# An antibody against the helical face of an ABM domain

A tyrosine sits on a helix of the target, just past a cluster of glutamates, with nonpolar side chains close by. The target is an ABM domain-containing protein from the SAR116 cluster, and the binder is an antibody Fv. All structures and outcomes here come from model predictions, and none from experiment.

Target sequence: MSSLDNSVIGINAILKPKDAGREWRNFVENLVLINKEKGYAFLYEIYELDGIVHLHQRFKDAVAYKKQFEFFSAEIAEEFYGFFEVQKIAVYGEVSKDIHKALAGINAKFFSTVARF

Starting antibody: VH: EVQLQESGPSLVKPSQTLSLTCSVTGDDNTLTNWSWIRKFPGNKLEYMGYIDVTGRTDYHPSLKSRISITRDTSKNQYYLQLNSVTTEDTATYYCASQSGVVWGAGTTVTVSS VL: DIVLTQSPATLSVTPGDSVSLSCRASQSVDNDLHWYQQKSHESPRLLIKYASTLESGIPSRFSGSGSGTDFTLSINSVETEDFGMYFCQQRNSFPYTFGGGTKLEIK

In silico complex, binder last:
């Protein structure tokens, strides 16, 4: 077995809350719990500094990410975009062709995996 | 804030094609799936189908032979076509996000001679 | 198709009463059961998602419970603005389906 886990798909997003209030934090707490229950991501983290929000996600493989992507577009996206403007998206690893096209359509940047564990 | 508005004819004759447009405004850089739902007289709701971000659709089996959901992403518009309508297609038609968070105001369509 | 059966069909109450509305699925929908309110001449409004999660902006007097086939929407201390139709929806299996609705009306 390889000691490197190169099948993992990563998503890092930089977000800006549309409202300075506390409602987006409540939304995010619920979002994290929902994603924990679904279990598609093995890492789902949200951080803030000075009104800039970082969302980091990691998936075992492209199949797991496809499930997350489909769940997001069907169930989460509308409310998510009600709270956040997406500043940047980085995609790490090889996603399916149709998902690649959709993410490129929202100006995501794509990176090949070099090494990880 | 995302807003949805349906537009199209309020009266359609039997055997004609019903064509409706859903215009989406206030939706920036989104990966959202859009649905068509109708409400019959008597308060019964039917989920007609959706279109996803890749252009793939799923349709209610009872409508599959005569429904089409399409999109124009440059205009941020989503379209419903329902062929060969009968009086049983009389309903209020809504577009909505697949999540059900946002709905249009609805447009009432009567199918009558 | 998964059939959702809502009961009662009509529920007459006085403002301040607490009530429960039932939705039963013909087969398991896990927690993929959602509740909507629709008042006269308005579009449906999402209240509860995934059986028990309160939608943003919905008053805390609304709550949901259940999983599998049996689901309940509860309203603690009904207010005059709460009267109208309530629908459950499953999104576990396509075609997605709605229940027949419960009308909440003033006694």
């Amino acid at each position: 077995m390889s000691s490197l886990d190169n099948s993992v798909i990563g998503i890092n997003a930089i977000l800006k809350p549309k409202d300075a209030g506390r409602e987006w934090r409540n939304f995010v707490e619920n979002l994290v719990l929902i994603n924990k229950e679904k279990g598609y991501a093995f890492l789902y983290e949200i951080y803030e500094l000075d009104g800039i929000v970082h969302l980091h996600q990691r998936f075992k493989d492209a199949v797991a990410y496809k499930k997350q992507f489909e769940f997001f577009s069907a169930e989460i996206a509308e409310e998510f975009y009600g709270f956040f403007e997406v500043q940047k998206i980085a995609v790490y690893g090889e996603v399916s062709k149709d998902i690649h096209k959709a993410l490129a359509g929202i100006n995501a940047k794509f990176f090949s995996t070099v090494a990880r564990f | 804030e995302v807003q949805l508005q349906e537009s199209g004819p309020s009266l359609v004759k039997p055997s004609q094609t019903l064509s409706l447009t859903c215009s989406v405004t206030g939706d920036d850089n989104t990966l959202t799936n859009w649905s068509w739902i109708r409400k019959f007289p008597g308060n019964k709701l039917e989920y007609m189908g959706y279109i996803d971000v890749t252009g793939r659709t799923d349709y209610h089996p009872s409508l599959k032979s005569r429904i089409s959901i399409t999109r124009d992403t440059s205009k941020n518009q989503y379209y419903l076509q329902l062929n060969s309508v009968t009086t049983e297609d009389t309903a209020t038609y809504y577009c909505a996000s697949q999540s059900g968070v946002v709905w249009g105001a609805g447009t009432t369509v009567t199918v009558s001679s | 198709d998964i059939v959702l059966t809502q009961s009662p069909a009509t529920l007459s109450v006085t403002p301040g009463d607490s009530v429960s509305l039932s939705c039963r699925a013909s087969q398991s929908v896990d927690n993929d059961l959602h509740w909507y309110q629709q008042k006269s001449h308005e579009s449906p409004r999402l209240l509860i998602k995934y059986a028990s999660t309160l939608e943003s902006g919905i008053p805390s007097r609304f709550s949901g419970s259940g999983s599998g086939t049996d689901f309940t929407l509860s309203i603690n201390s009904v207010e005059t603005e709460d009267f109208g139709m309530y629908f459950c929806q499953q999104r576990n299996s396509f075609p997605y389906t709605f229940g027949g609705g419960t009308k909440l009306e003033i006694k």

Residues are numbered sequentially along each chain, not by an antibody scheme. Each mutant is made from, and compared with, the best design so far, called the working design.

## The heavy-chain loops along the target helix

What is the expected affinity change for heavy-chain N29->F + S97->R? N29, in CDR-H1, grazes target Y81 and I106, while S97, in CDR-H3, rests against target E78.

A large decrease, with no reliable bound structure. Arginine might seem to suit a glutamate, but either larger side chain could crowd the interface.

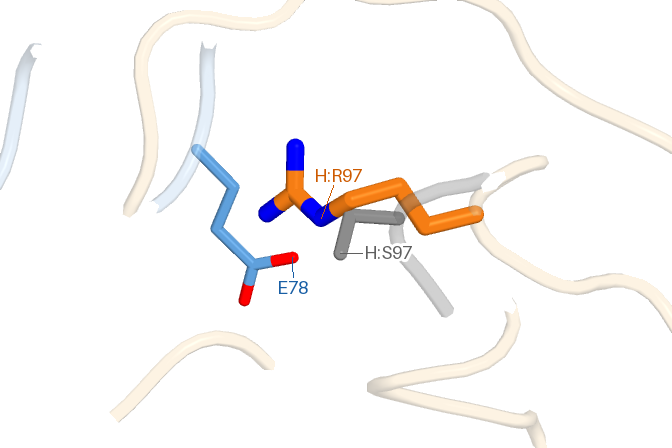
Heavy-chain S97->R beside target E78, with the old side chain gray, the new one orange and target residues blue. Only one of the repeated predictions is pictured each time, with dashes for its possible hydrogen bonds; the description keeps to bonds found in a majority of the models.

Would heavy-chain D28->W + T32->W make the binder better? D28 brushes target Y81, and T32 lightly touches target S73, A77, E78 and Y81.

Probably not; it looks far worse, and its placement is uncertain. The loop may be unable to accommodate both tryptophans, though no contacts are available to show this.

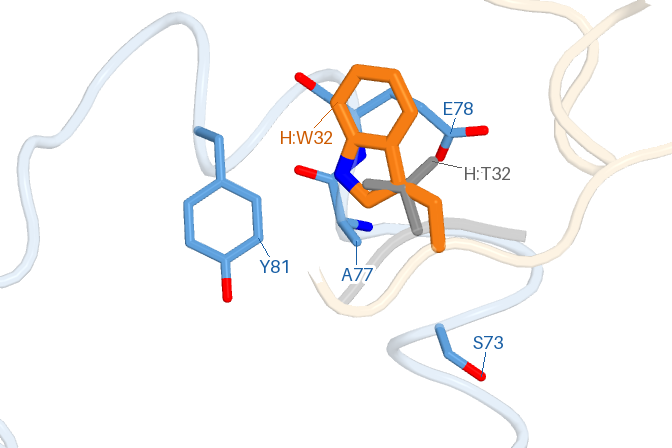
Heavy-chain T32->W with target S73, A77, E78 and Y81.

Is heavy-chain N33->T + W34->S predicted to outperform the working design? N33 hydrogen-bonds to target S73, including backbone to backbone, and lies against target A74. W34 has no stable target contact.

No, it underperforms badly and yields no dependable pose. Threonine may disturb the bonding to S73, or losing the large tryptophan may unsettle the loop's base.

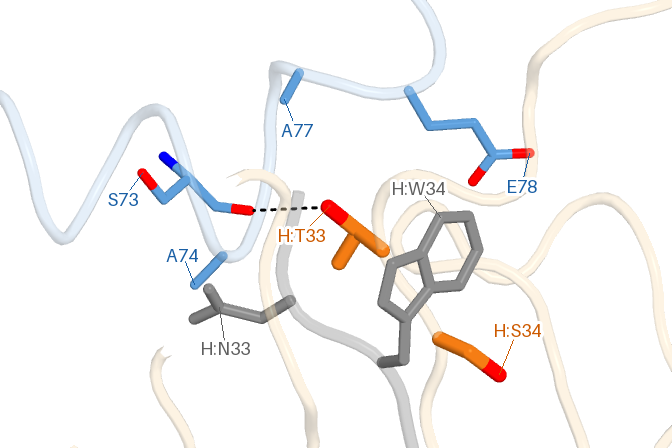
Heavy-chain N33->T + W34->S with target S73, A74, A77 and E78.

## CDR-H2 and the surrounding loops

Would heavy-chain V53->P hurt the binder's predicted grip? V53, in CDR-H2, sits against target F69.

No, it should improve it greatly, and this mutant becomes the working design. P53 keeps F69 and adds target S73, while heavy-chain T54 gains target F69 and I99. Proline restricts the backbone, so it plausibly holds the loop in a shape that fits this largely nonpolar patch.

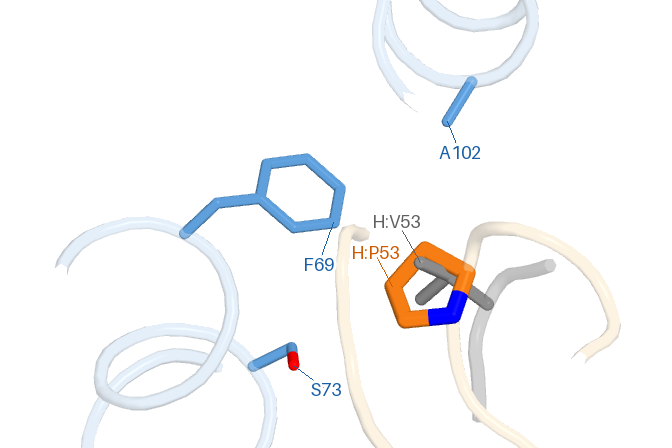
Heavy-chain V53->P with target F69, S73 and A102.

How is affinity expected to change with heavy-chain R56->E + light-chain D32->N? R56 forms a salt bridge with target E70 but lies near the like-charged target K66. D32 is near another acid, target E75.

Hardly at all, so the working design stays. E56 gives up the bridge and sits near acidic target D98, while N32 has no lasting contact. Relief of the old repulsions may offset these costs, or these charges may matter little.

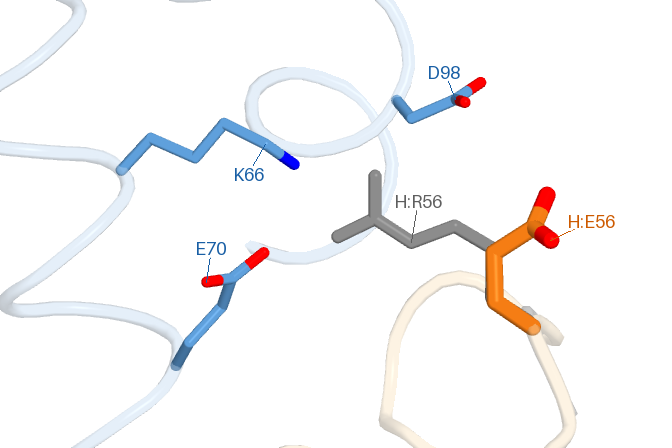
Heavy-chain R56->E with target K66, E70 and D98.

Would heavy-chain T30->D + R56->Y make a better binder? T30 lies against target Y81, and R56 still pairs with target E70 near K66.

Probably not; it looks worse. D30 only grazes target I106, Y56 makes no steady contact, and heavy-chain L31 loses target A102. Since the previous mutant tolerates losing R56, a charge beside the nonpolar patch is the likelier problem, though neither substitution is tested alone.

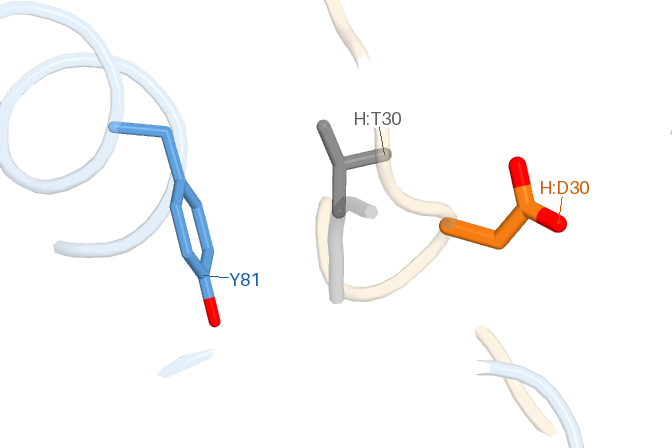
Heavy-chain T30->D beside target Y81.

Is it fair to expect heavy-chain N29->R + light-chain R91->N to beat the working design? N29 now rests against target I106, and R91 forms a salt bridge with target E75.

No, it falls far behind, with no trustworthy pose. Arginine may fit poorly at position 29, and the lost bridge could add to the cost.

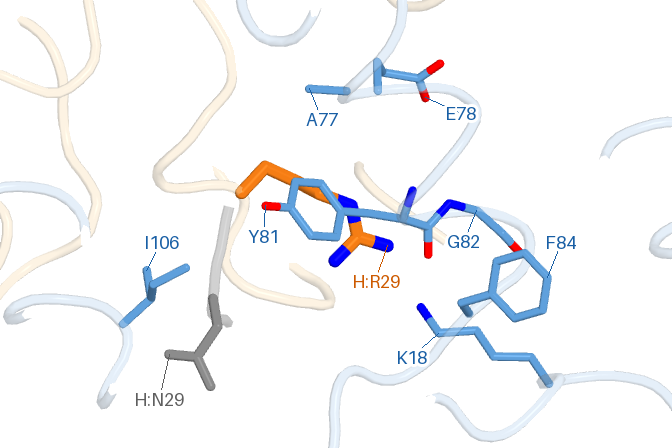
Heavy-chain N29->R, laid onto the earlier design's pose, with target residues including E78, Y81 and I106.

## CDR-H1 and its neighbors

Would heavy-chain T32->V + W34->R weaken predicted binding? T32 touches target A77, while W34 has no stable partner on the target.

No, it should strengthen it, and both substitutions enter the working design. V32 contacts target A77 and E78, and R34 forms a salt bridge with E78. Heavy-chain R56 gains a bridge to target D98, although heavy-chain L31 loses target F72. Valine is a nonpolar match for threonine's shape and arginine complements the acid, so either or both may help.

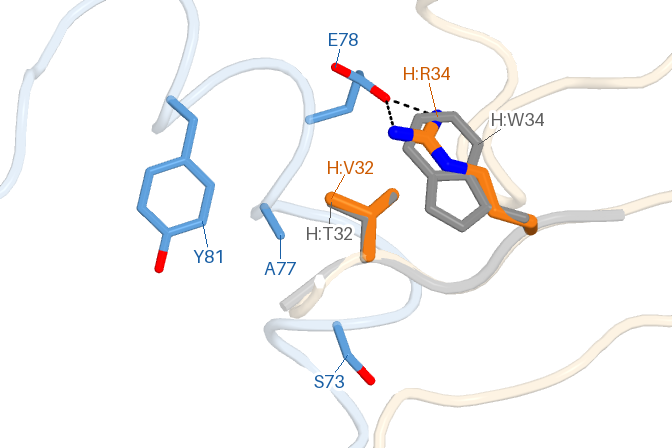
Heavy-chain T32->V + W34->R with target S73, A77, E78 and Y81.

What affinity change is expected from heavy-chain V32->L + light-chain Y50->T? V32 lies against target A77 and E78, and Y50 hydrogen-bonds to target E75.

A decrease. L32 contacts target Y81 in place of A77 and E78, and T50 loses the hydrogen bond. Leucine may sit less snugly than valine, but the two effects cannot be separated.

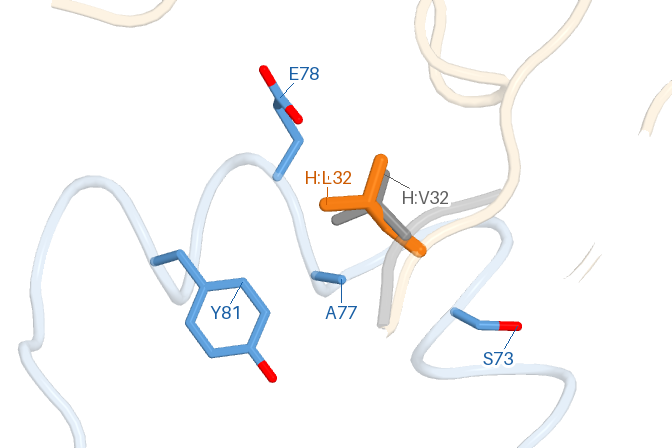
Heavy-chain V32->L with target S73, A77, E78 and Y81.

Would heavy-chain N29->Q + N33->D improve the binder? N29 now touches and hydrogen-bonds to target Y81. N33 bonds to target S73 and touches target A74.

Probably not; it looks far worse, and the antibody binds in a different predicted pose. Q29 skims target G105, I106 and N107, while D33 bridges to target K18 and presses against acidic target E85. Even these conservative substitutions appear to disrupt the hydrogen bonds that position the loop.

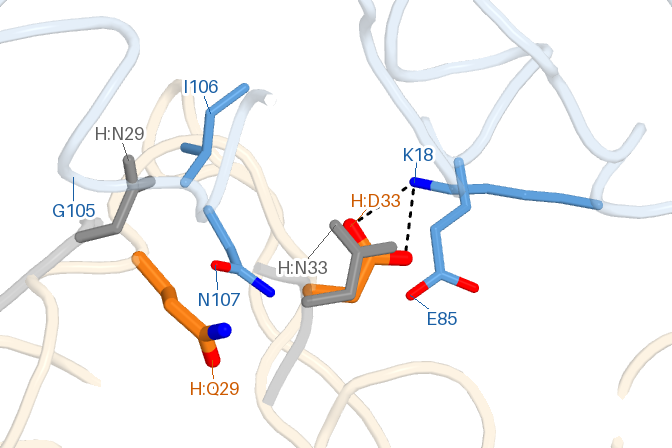
Heavy-chain N29->Q + N33->D, with the old binder laid onto the new pose, near target K18, E85, G105, I106 and N107.

Is heavy-chain L31->I + Q98->M predicted to outperform the working design? L31 nestles among target F69, A102 and I106, and Q98 touches target A74.

No, it underperforms. I31 keeps those partners and adds target F72, and M98 still touches A74. Heavy-chain V32 gains target Y81, while heavy-chain V101 loses target E78. These contacts do not readily explain the decline.

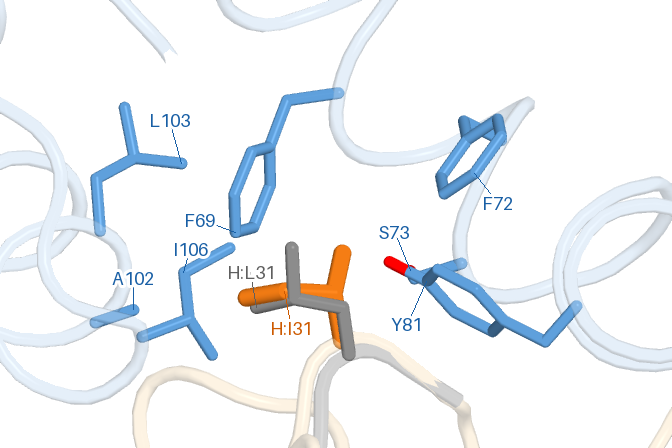
Heavy-chain L31->I with target residues including F69, F72, A102 and I106.

Would heavy-chain V32->G + S97->P hurt the modelled grip? V32 contacts target A77 and E78, and S97 also meets E78.

Yes, it should weaken it. G32 only brushes target S73, A77 and E78. P97 keeps E78, but heavy-chain V102 loses it. New contacts, from heavy-chain N29 to target E78 and heavy-chain L31 to target F72, apparently do not compensate. Glycine probably leaves a gap, and proline may distort CDR-H3.

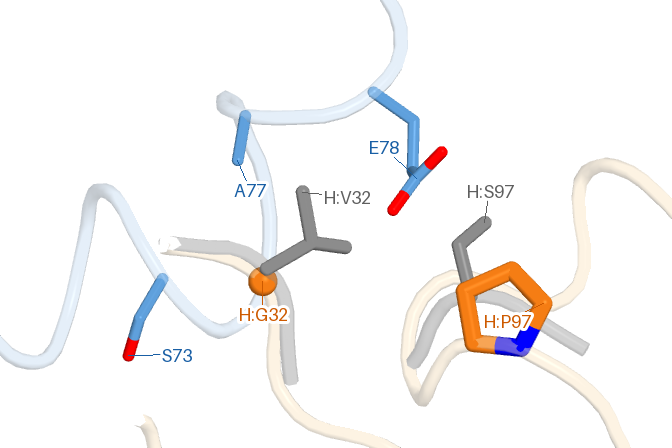
Heavy-chain V32->G + S97->P with target S73, A77 and E78.

## The rim and the acidic patch

What is the expected affinity change for heavy-chain D28->S + light-chain D30->S? Neither aspartate is in steady contact with the target.

An increase, making this mutant the working design. Neither serine makes steady contact either, so direct interactions do not explain the gain. Removing negative charge may ease long-range repulsion from the target's glutamates, or the loops may settle differently.

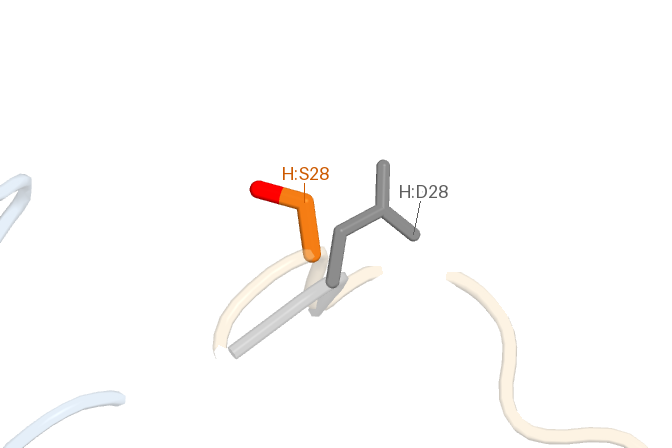
Heavy-chain D28->S, with no target residue close enough to be drawn.

Would heavy-chain V32->W + R34->T make the binder better? V32 now touches target A77, E78 and Y81, and R34 pairs with target E78.

Probably not; it looks far worse. W32 keeps the same partners, but T34 loses the salt bridge. On the heavy chain, T30 and the L31 backbone take up target Y81 as N29 stops resting against it, and S97 hydrogen-bonds to target E78. The missing bridge is a plausible cause, though tryptophan's bulk may also strain the loop.

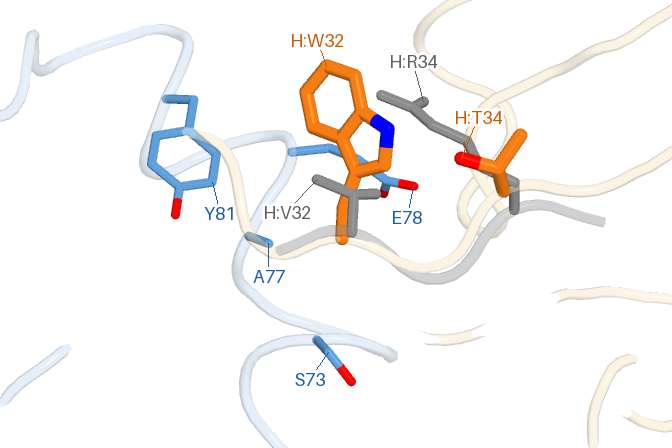
Heavy-chain V32->W + R34->T with target S73, A77, E78 and Y81.

Can heavy-chain D27->N + light-chain R91->T be expected to beat the working design? D27 lies near the like-charged target E78, and R91 bridges to target E75.

No, performance is on par, and neither substitution is kept. Neither new residue contacts the target steadily, so a lost repulsion may balance a lost attraction. The R91 bridge appears dispensable here, which casts more suspicion on heavy-chain N29->R in the earlier mutant.

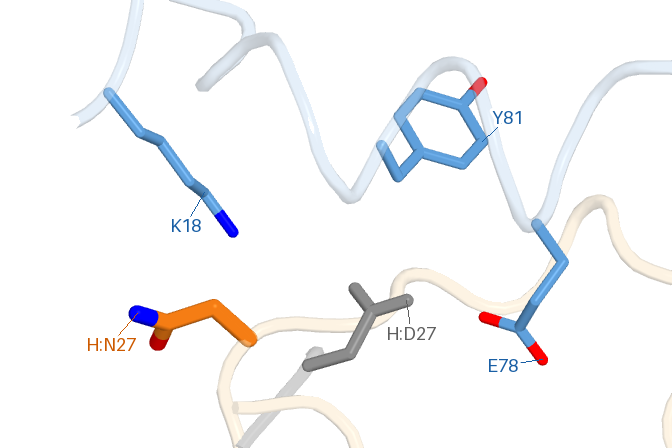
Heavy-chain D27->N with target K18, E78 and Y81.

Would heavy-chain N29->D + Q98->R hurt predicted binding? N29 lies against target Y81 and hydrogen-bonds to it, while Q98 touches target A74.

Yes, severely. D29 only skims target Y81, G105 and I106. R98 keeps A74 and bridges to target E75, while heavy-chain L31 gains target F72 and heavy-chain S97 bonds to target E78. However, heavy-chain R34 loses its E78 bridge, and heavy-chain S99 loses its backbone bond to A74 and its contact with E75. The new salt bridge seems a poor trade for these established interactions.

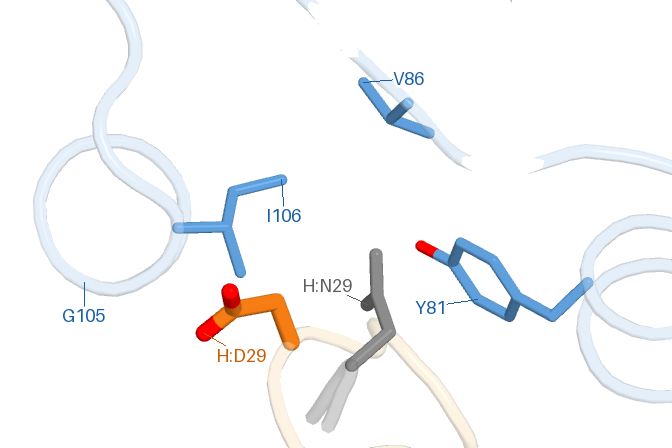
Heavy-chain N29->D with target Y81, V86, G105 and I106.

What affinity change is predicted for heavy-chain T30->I + light-chain Y50->R? T30 now just grazes target I106, and Y50 hydrogen-bonds to target E75.

None to speak of, so the working design stands. I30 settles against target G105 and I106, and heavy-chain V2 gains target E78. R50 forms no bridge to E75 and only brushes target I34. Added nonpolar contact may offset the lost hydrogen bond.

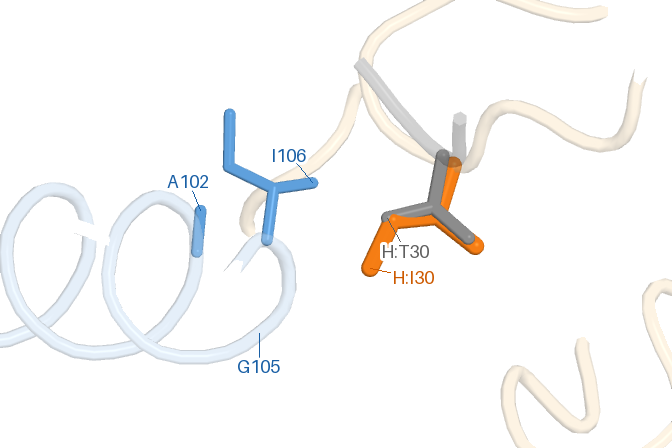
Heavy-chain T30->I with target A102, G105 and I106.

## What the target wants

The best design carries heavy-chain D28->S + T32->V + W34->R + V53->P and light-chain D30->S. It is predicted to bind far better than the start, with a confidently modelled interface.

Final antibody: VH: EVQLQESGPSLVKPSQTLSLTCSVTGDSNTLVNRSWIRKFPGNKLEYMGYIDPTGRTDYHPSLKSRISITRDTSKNQYYLQLNSVTTEDTATYYCASQSGVVWGAGTTVTVSS VL: DIVLTQSPATLSVTPGDSVSLSCRASQSVSNDLHWYQQKSHESPRLLIKYASTLESGIPSRFSGSGSGTDFTLSINSVETEDFGMYFCQQRNSFPYTFGGGTKLEIK

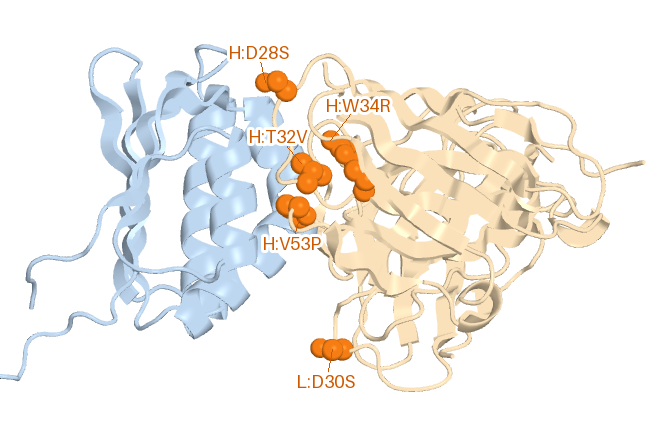
The final complex, with the target pale blue, the binder pale orange and side chains that differ from the start shown as orange spheres.

The predictions favor compact nonpolar side chains against the target's helices. Heavy-chain L31 meets target F69, Y81, A102 and I106, while heavy-chain V32 fits against target A77, E78 and Y81. Heavy-chain P53, the only substitution tested alone, joins its neighbor T54 against target F69.

They also favor keeping the hydrogen bonds from heavy-chain N29 to target Y81, heavy-chain N33 to target S73, and the heavy-chain S99 backbone to target A74. Every mutant replacing either asparagine is predicted to bind far worse, although each carries another substitution too.

Around the target's glutamates, the predictions favor heavy-chain R34 paired with E78 and neutral serines at heavy-chain 28 and light-chain 30. Light-chain contacts to target E75 appear more negotiable. The changes to avoid, on the evidence of paired substitutions, are glycine or bulkier residues at heavy-chain 32, an acid at heavy-chain 30, and arginine at heavy-chain 97 or 98 merely because a glutamate lies nearby.